User: The target is a neutral zinc metallopeptidase from Alphaproteobacteria.

Target sequence: MSALTSIAPSVDEMYLTAEKCFADLPEFMRKAAGDVRILVMDYAEDETLDEMQIDDALELTGLYVGIPLTLESVTNPSEYRPLVYLYRLPILFEWAARGDVTVEELVTHVFIHELGHHFGWSDEEMDAKLEEDD

Starting binder: SEEARMAEAARIKARIAVLIQMRQEFQEEGMSTLPRRTAGMFLHVFKKILRELSEVLPEVSYSGPDDEASALIRDEADRFSIQDIVNLFKRALQ

This is the structural model for those sequences.
Amino acid sequence: MSALTSIAPSVDEMYLTAEKCFADLPEFMRKAAGDVRILVMDYAEDETLDEMQIDDALELTGLYVGIPLTLESVTNPSEYRPLVYLYRLPILFEWAARGDVTVEELVTHVFIHELGHHFGWSDEEMDAKLEEDD
Amino acid sequence: SEEARMAEAARIKARIAVLIQMRQEFQEEGMSTLPRRTAGMFLHVFKKILRELSEVLPEVSYSGPDDEASALIRDEADRFSIQDIVNLFKRALQ
Repeated sequence: MSALTSIAPSVDEMYLTAEKCFADLPEFMRKAAGDVRILVMDYAEDETLDEMQIDDALELTGLYVGIPLTLESVTNPSEYRPLVYLYRLPILFEWAARGDVTVEELVTHVFIHELGHHFGWSDEEMDAKLEEDD
Repeated sequence: SEEARMAEAARIKARIAVLIQMRQEFQEEGMSTLPRRTAGMFLHVFKKILRELSEVLPEVSYSGPDDEASALIRDEADRFSIQDIVNLFKRALQ
């Protein structure tokens, strides 16, 4: 067994998983999401955790930042590009704790959940859609 | 089957290995200790995974709340070293 073998996906590998998830979306969803950006980081910055009132960085697996499509002005569209953060270490911690999903499945779940905010989906709607994909 | 059992054990061990790698990455970032709540979350997950492993590998011993992991929590320290927790579970895997 090689000591160089890593079993935890890197930030870059997790980004590629999220990009594949986006590419696999139906065309109408990809077009509606437009130029959404995906950023993978090990964990959220202190400022973000403070704003979310979260005490422990391991509690935040992802975050959507942007103006949902249902709120954009039709005459003055937002110049803010939507942004989906994925937080690698919280995701890996949740994966290890659960034990019943792959890392790819959990990354996909978190990504779709955050992207759903851009479409204006409620948490209940997102939960239902993610259960369908089970 | 023995092959299926060993494959499941390998998957369970991968979860522990990832948590150990997270500890190494925290140490590289200068975070050698964790707040008590975070250390408790790690300990809880490690204990869960070790229980799962002992169910498929009888040679793995897990004694529950009376082991060294429970003693670390009972110490009432505000912070735990992730290395102490990792060392405990490495010994349990021997």

Advisor: Every structure and binding outcome here comes from computation rather than measurement.

User: The first step is V18F. In the binder's first helix, V18 rests against target I7, A8 and W95. Is the variant a poorer binder?

Advisor: Yes, it is predicted to be far poorer, and no reliable bound arrangement emerges. A space that suits the compact valine probably cannot take an aromatic ring. The starting design remains the baseline.

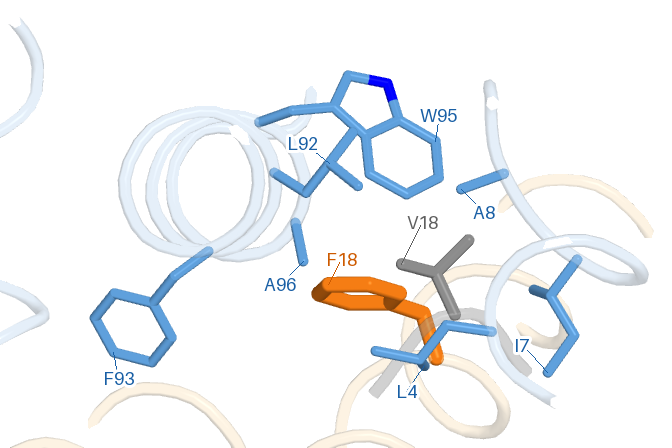
V18F, with the old side chain in gray, the new one in orange, and target residues including I7, A8 and W95 in blue. Here and below, any dashes link polar atoms that lie close in one sampled model; a bond that most other predictions lack is treated as absent in the text.

User: Binder R15, also in helix 1, touches target W95, A96 and G99 and hydrogen-bonds to the A96 backbone. Is R15I enhancing, neutral or detrimental for affinity?

Advisor: Strongly detrimental, in the prediction. The binder's placement becomes uncertain, possibly because an isoleucine side chain cannot donate that hydrogen bond.

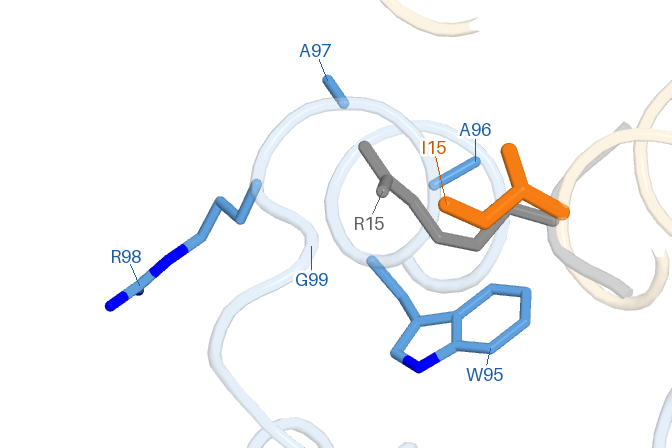
R15I overlaid on the earlier pose, beside target W95, A96 and G99.

User: Binder D78 lies in a loop, without steady target contact. Would D78E disrupt binding?

Advisor: No, it enhances predicted binding, so D78E joins the baseline. Glutamate keeps the charge and adds length, but makes no lasting contact either. Elsewhere, binder F26 now meets target Y43, though the contacts do not show how the loop substitution would cause that.

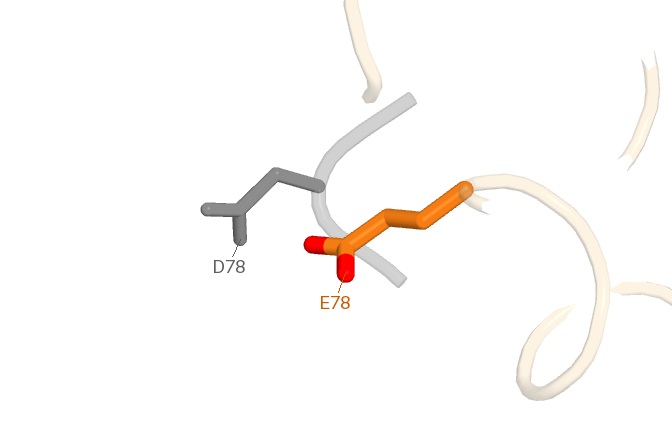
D78E, with the old binder overlaid on the new pose and no target residue near enough to draw.

User: In helix 1, binder M22 sits against target L89, L92 and F93, while binder N87 in helix 4 has no regular partner. Would ordering M22I+N87D give me a better binder?

Advisor: No, an equivalent one is expected, and neither substitution is kept. I22 touches the same residues, D87 stays free of the target, and binder F26 picks up target L58. This hydrophobic patch seems to accept another nonpolar side chain of similar size.

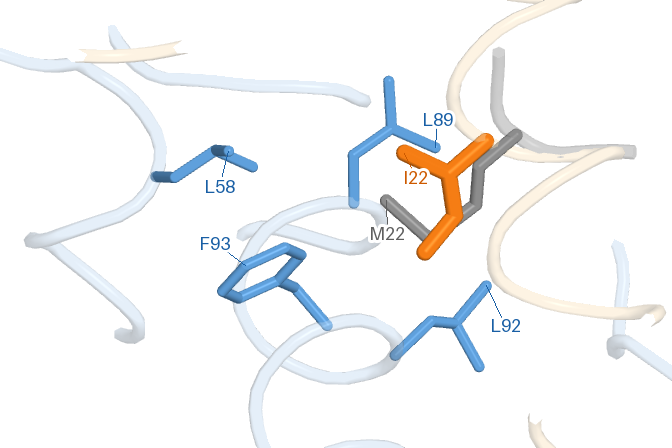
M22I beside target L58, L89, L92 and F93.

User: Binder T38, in helix 2, hydrogen-bonds to target D56 through its backbone and side chain. Suppose someone swaps in T38H. Is that an upgrade?

Advisor: No, a predicted downgrade. H38 still hydrogen-bonds to target D56 and lies against D56 and L58. Binder A17 also gains contact with target I7, and binder R37 with target D56. These added contacts do not explain the decline.

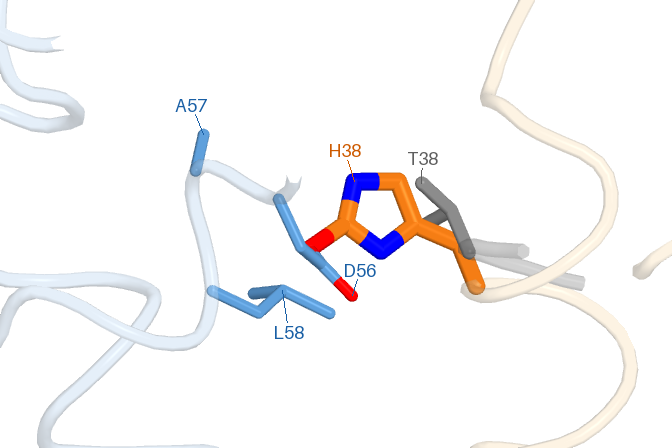
T38H beside target D56, A57 and L58.

User: Say what M22K does to the interaction, given that the methionine nestles against target L89, L92 and F93.

Advisor: It greatly loosens the modelled interaction, leaving no dependable pose. Lysine is long and flexible like methionine, but burying its charge among these nonpolar residues is probably costly.

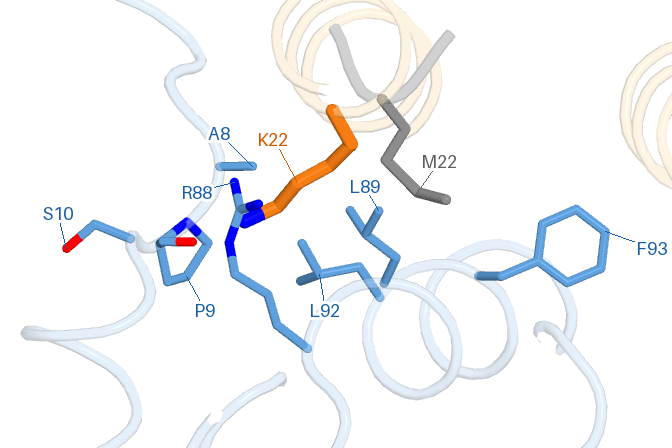
M22K overlaid on the earlier pose, near target R88, L89, L92 and F93.

User: Binder L19 in helix 1 contacts target F93 and A96, and binder K48 in helix 2 hydrogen-bonds to the backbone of target A97. Is L19K+K48R a poorer binder than the baseline?

Advisor: Yes, much poorer by prediction, with no trustworthy complex. Placing a charge at the hydrophobic position 19 looks more disruptive than exchanging positive residues at 48, but this step cannot separate the two.

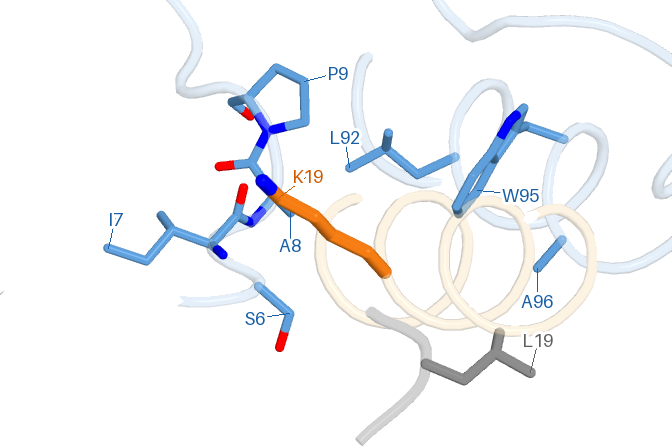
L19K overlaid on the earlier pose, near target I7, L92, W95 and A96.

User: Binder F42, in helix 2, presses on target L58 and F93. How would you classify the effect of F42A on affinity?

Advisor: As severely detrimental to predicted affinity. The binder has no clear placement, and alanine likely leaves a gap where the ring bridges those hydrophobic side chains.

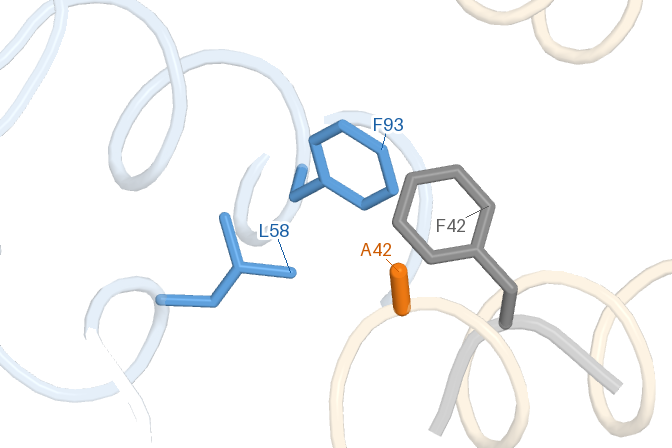
F42A beside target L58 and F93.

User: Would R15M disrupt binding? It replaces the arginine that lies along target W95, A96 and G99.

Advisor: Yes, computed binding is badly disrupted, and the pose is unreliable. Methionine offers a long, flexible chain, so those qualities alone appear insufficient without arginine's charged, hydrogen-bonding tip.

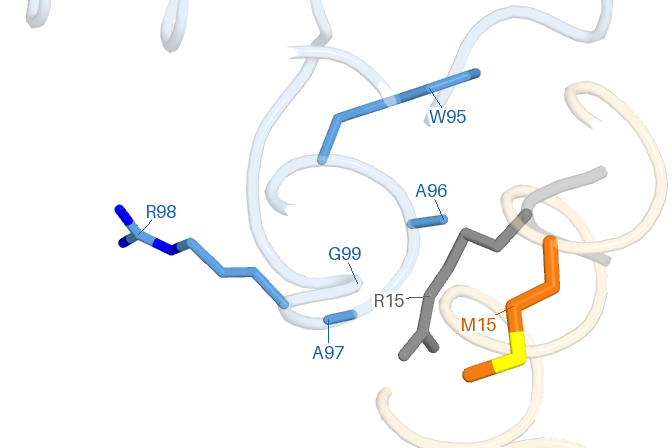
R15M beside target residues W95 through G99.

User: Would ordering R15V, at that same contact with target W95, A96 and G99, get me a better binder?

Advisor: No, a far worse one is expected, with no convincing bound structure. Valine is short and nonpolar, so it presumably loses both the reach and the bond to the target backbone.

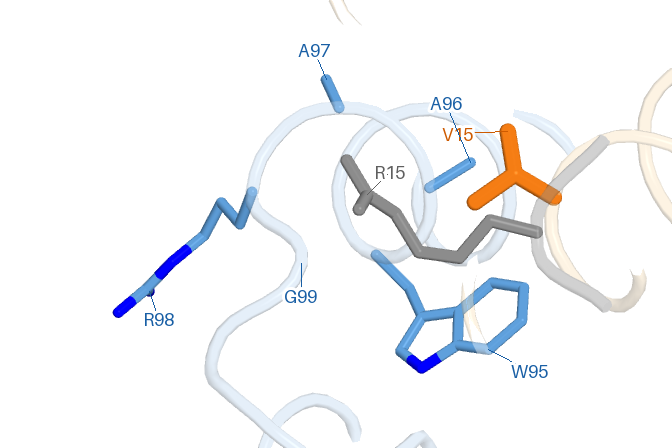
R15V overlaid on the earlier pose, beside target W95, A96 and G99.

User: Suppose M22I goes in alone, where methionine meets target L89, L92 and F93. Would that be an upgrade?

Advisor: No, the prediction is more of a wash, and M22 stays. Isoleucine preserves those contacts, while binder F26 gains target L58 and binder M41 gains target E59. Set beside M22K, this suggests that nonpolar character matters more here than exact shape.

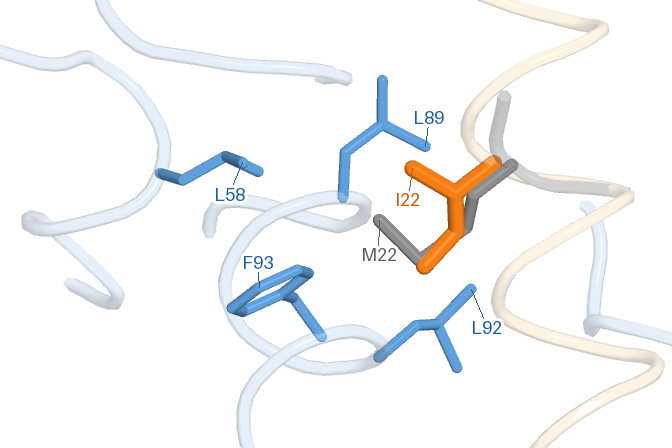
M22I among target L58, L89, L92 and F93.

User: What does R15A do to the interaction? It trims the side chain that hydrogen-bonds to the backbone of target A96.

Advisor: It sharply loosens the predicted interaction, and no contacts can be assigned with confidence. A methyl group probably supplies little of arginine's packing, and it cannot form that bond.

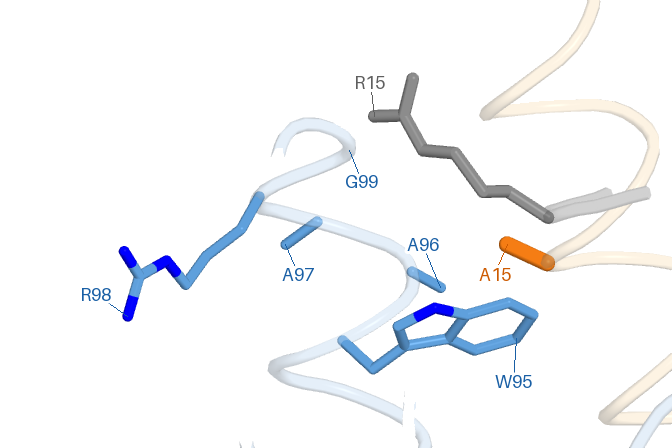
R15A beside target residues W95 through G99.

User: R15L puts leucine where arginine touches target W95, A96 and G99. Is this variant a poorer binder?

Advisor: Yes, it is modelled as far poorer, again without a settled pose. Hydrophobic bulk seems no replacement for a polar group at this end of the target helix.

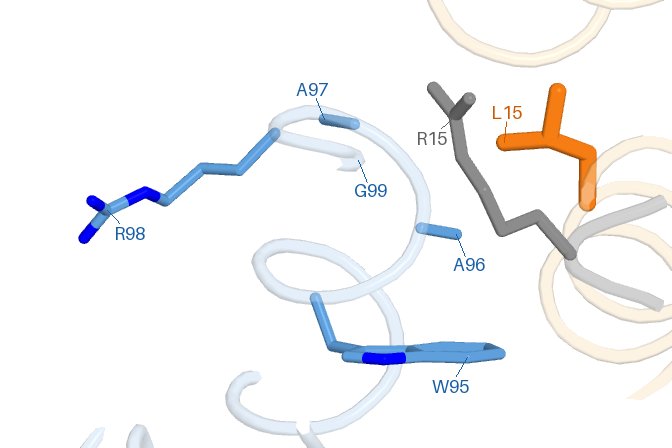
R15L overlaid on the earlier pose, near target W95, A96 and G99.

User: Neither binder A10, in helix 1, nor binder E76, in a loop, consistently touches the target. Classify A10G+E76G: enhancing, neutral or detrimental?

Advisor: Enhancing, according to the prediction, and both join D78E in the baseline. Neither glycine makes steady contact. Binder K48 gains a hydrogen bond to the backbone of target R98, while binder Q21 loses one to the backbone of target A8. Glycine's flexibility may let the binder settle differently, but neither substitution can be credited alone.

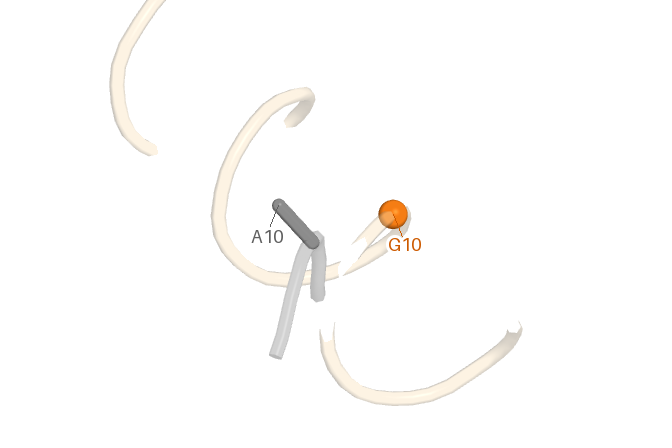
A10G, with no target residue near enough to draw.

User: On this baseline, binder R15 still touches target W95, A96 and G99 and bonds to the A96 backbone. Would R15M disrupt binding here?

Advisor: Yes, predicted binding is again heavily disrupted, with no credible placement. The glycines apparently do not relieve the need for arginine's polar tip.

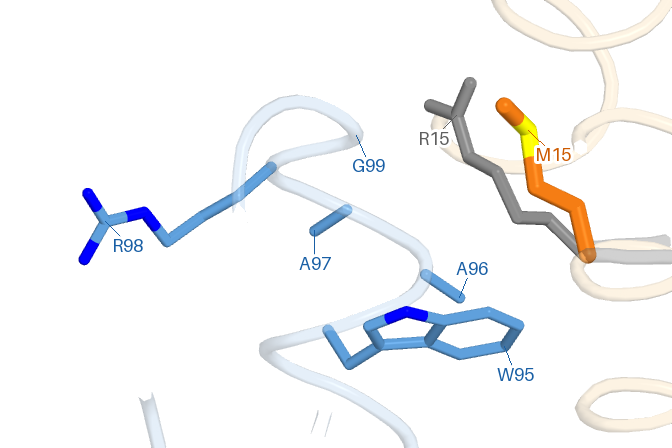
R15M overlaid on the earlier pose, beside target W95, A96 and G99.

User: Binder K48 now hydrogen-bonds to the backbone of target A97 and R98. Would ordering K48E give me a better binder?

Advisor: No, a worse one is predicted. E48 has no persistent target contact. Lysine can donate hydrogen bonds to backbone carbonyls at the end of a helix, whereas a negatively charged glutamate cannot and is likely repelled.

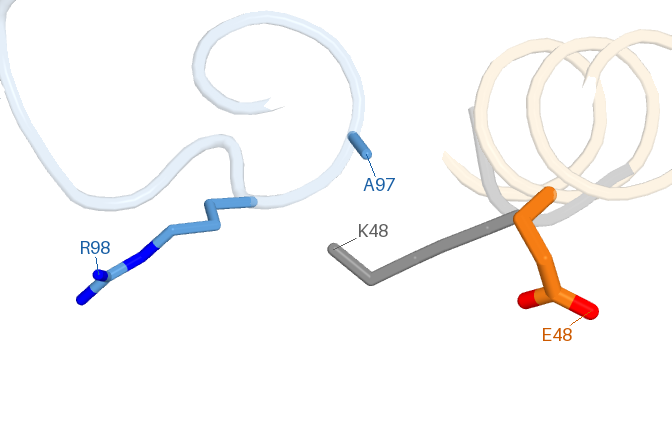
K48E beside target A97 and R98.

User: Binder R23, in helix 1, has no stable contact with the target. Suppose it is swapped through R23L. Is that an upgrade?

Advisor: Yes, a computed upgrade, and R23L is carried forward. L23 makes no stable contact either, but binder Q21 gains a hydrogen bond to target S6. The effect may be indirect, perhaps through a small shift in how helix 1 sits.

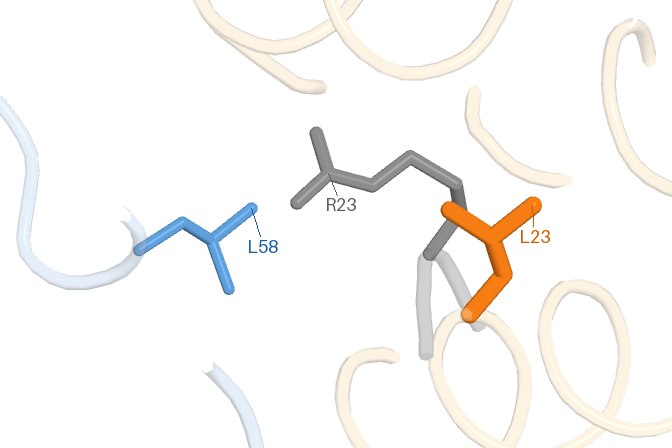
R23L with target L58 nearby.

User: Binder M22 contacts target L89, L92 and F93, and binder V45, in helix 2, contacts target F93 and A97. Say what M22I+V45K does to the interaction.

Advisor: It loosens the predicted interaction a great deal. K45 keeps valine's partners, but I22 loses target L89. Binder V18 also parts from target A8, binder Q21 from target S6, and binder F26 from target L89. Since M22I alone is neutral on an earlier baseline, a charge against target F93 is the likelier cause, although V45K is not tested alone.

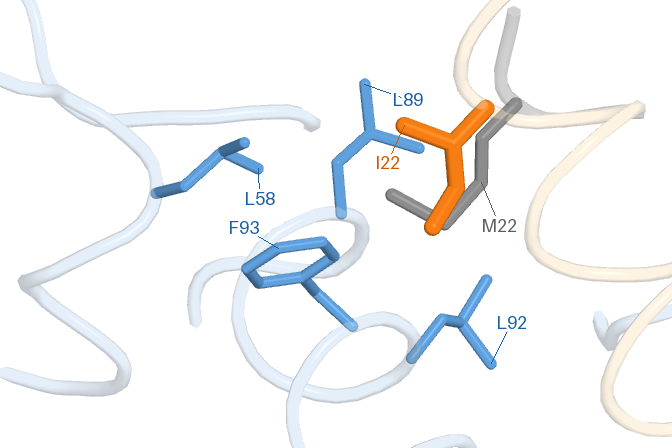
M22I near target L58, L89, L92 and F93.

User: Binder A14, in helix 1, only grazes target W95. Is the A14E variant a poorer binder?

Advisor: No, it is predicted to be equivalent, and the baseline keeps alanine. E14 likewise just brushes W95, so its charge can probably stay in solvent at the edge of the interface.

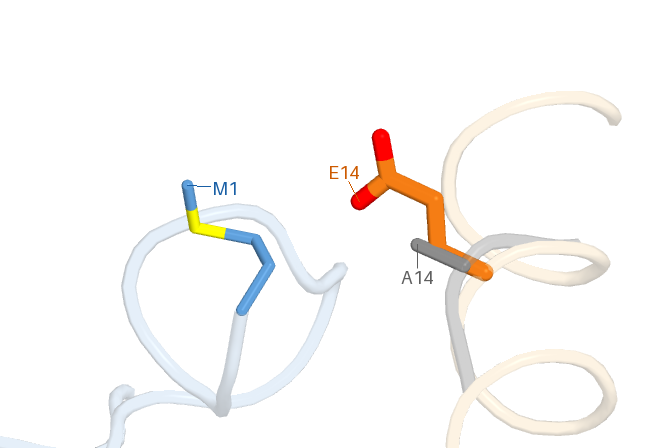
A14E with target M1 nearby.

User: Which design comes out best, and what does this target want from a binder?

Advisor: The best is A10G+R23L+E76G+D78E, predicted to bind far better than the start, with a confidently modelled interface.

Final binder: SEEARMAEAGRIKARIAVLIQMLQEFQEEGMSTLPRRTAGMFLHVFKKILRELSEVLPEVSYSGPDDEASALIRDGAERFSIQDIVNLFKRALQ

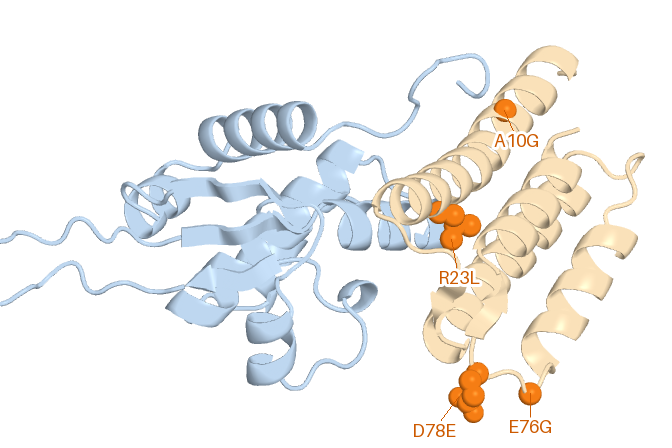
The final complex, with the target in pale blue, the binder in pale orange and the side chains that differ from the start as orange spheres.

The predictions favor a nonpolar face on binder helices 1 and 2, covering target F93 and its neighbors. That means a compact valine at 18, methionine or isoleucine at 22, and the large phenylalanine at 42. Binder L19 and V45 probably need to stay nonpolar too, though that evidence comes from paired substitutions.

Around this core, they favor binder R15 and K48, positive side chains that donate hydrogen bonds to the target backbone from A96 to R98, and binder T38 against target D56. The final model also has salt bridges from binder E25 to target R88 and from binder R37 to target E59, which no step tests.

They argue against nonpolar replacements at binder position 15, an aromatic ring at 18, histidine at 38, alanine at 42, a negative charge at 48 and lysine in the hydrophobic core. Every predicted gain comes from positions without steady target contact, so the favored approach is to preserve the contact residues and vary the scaffold around them.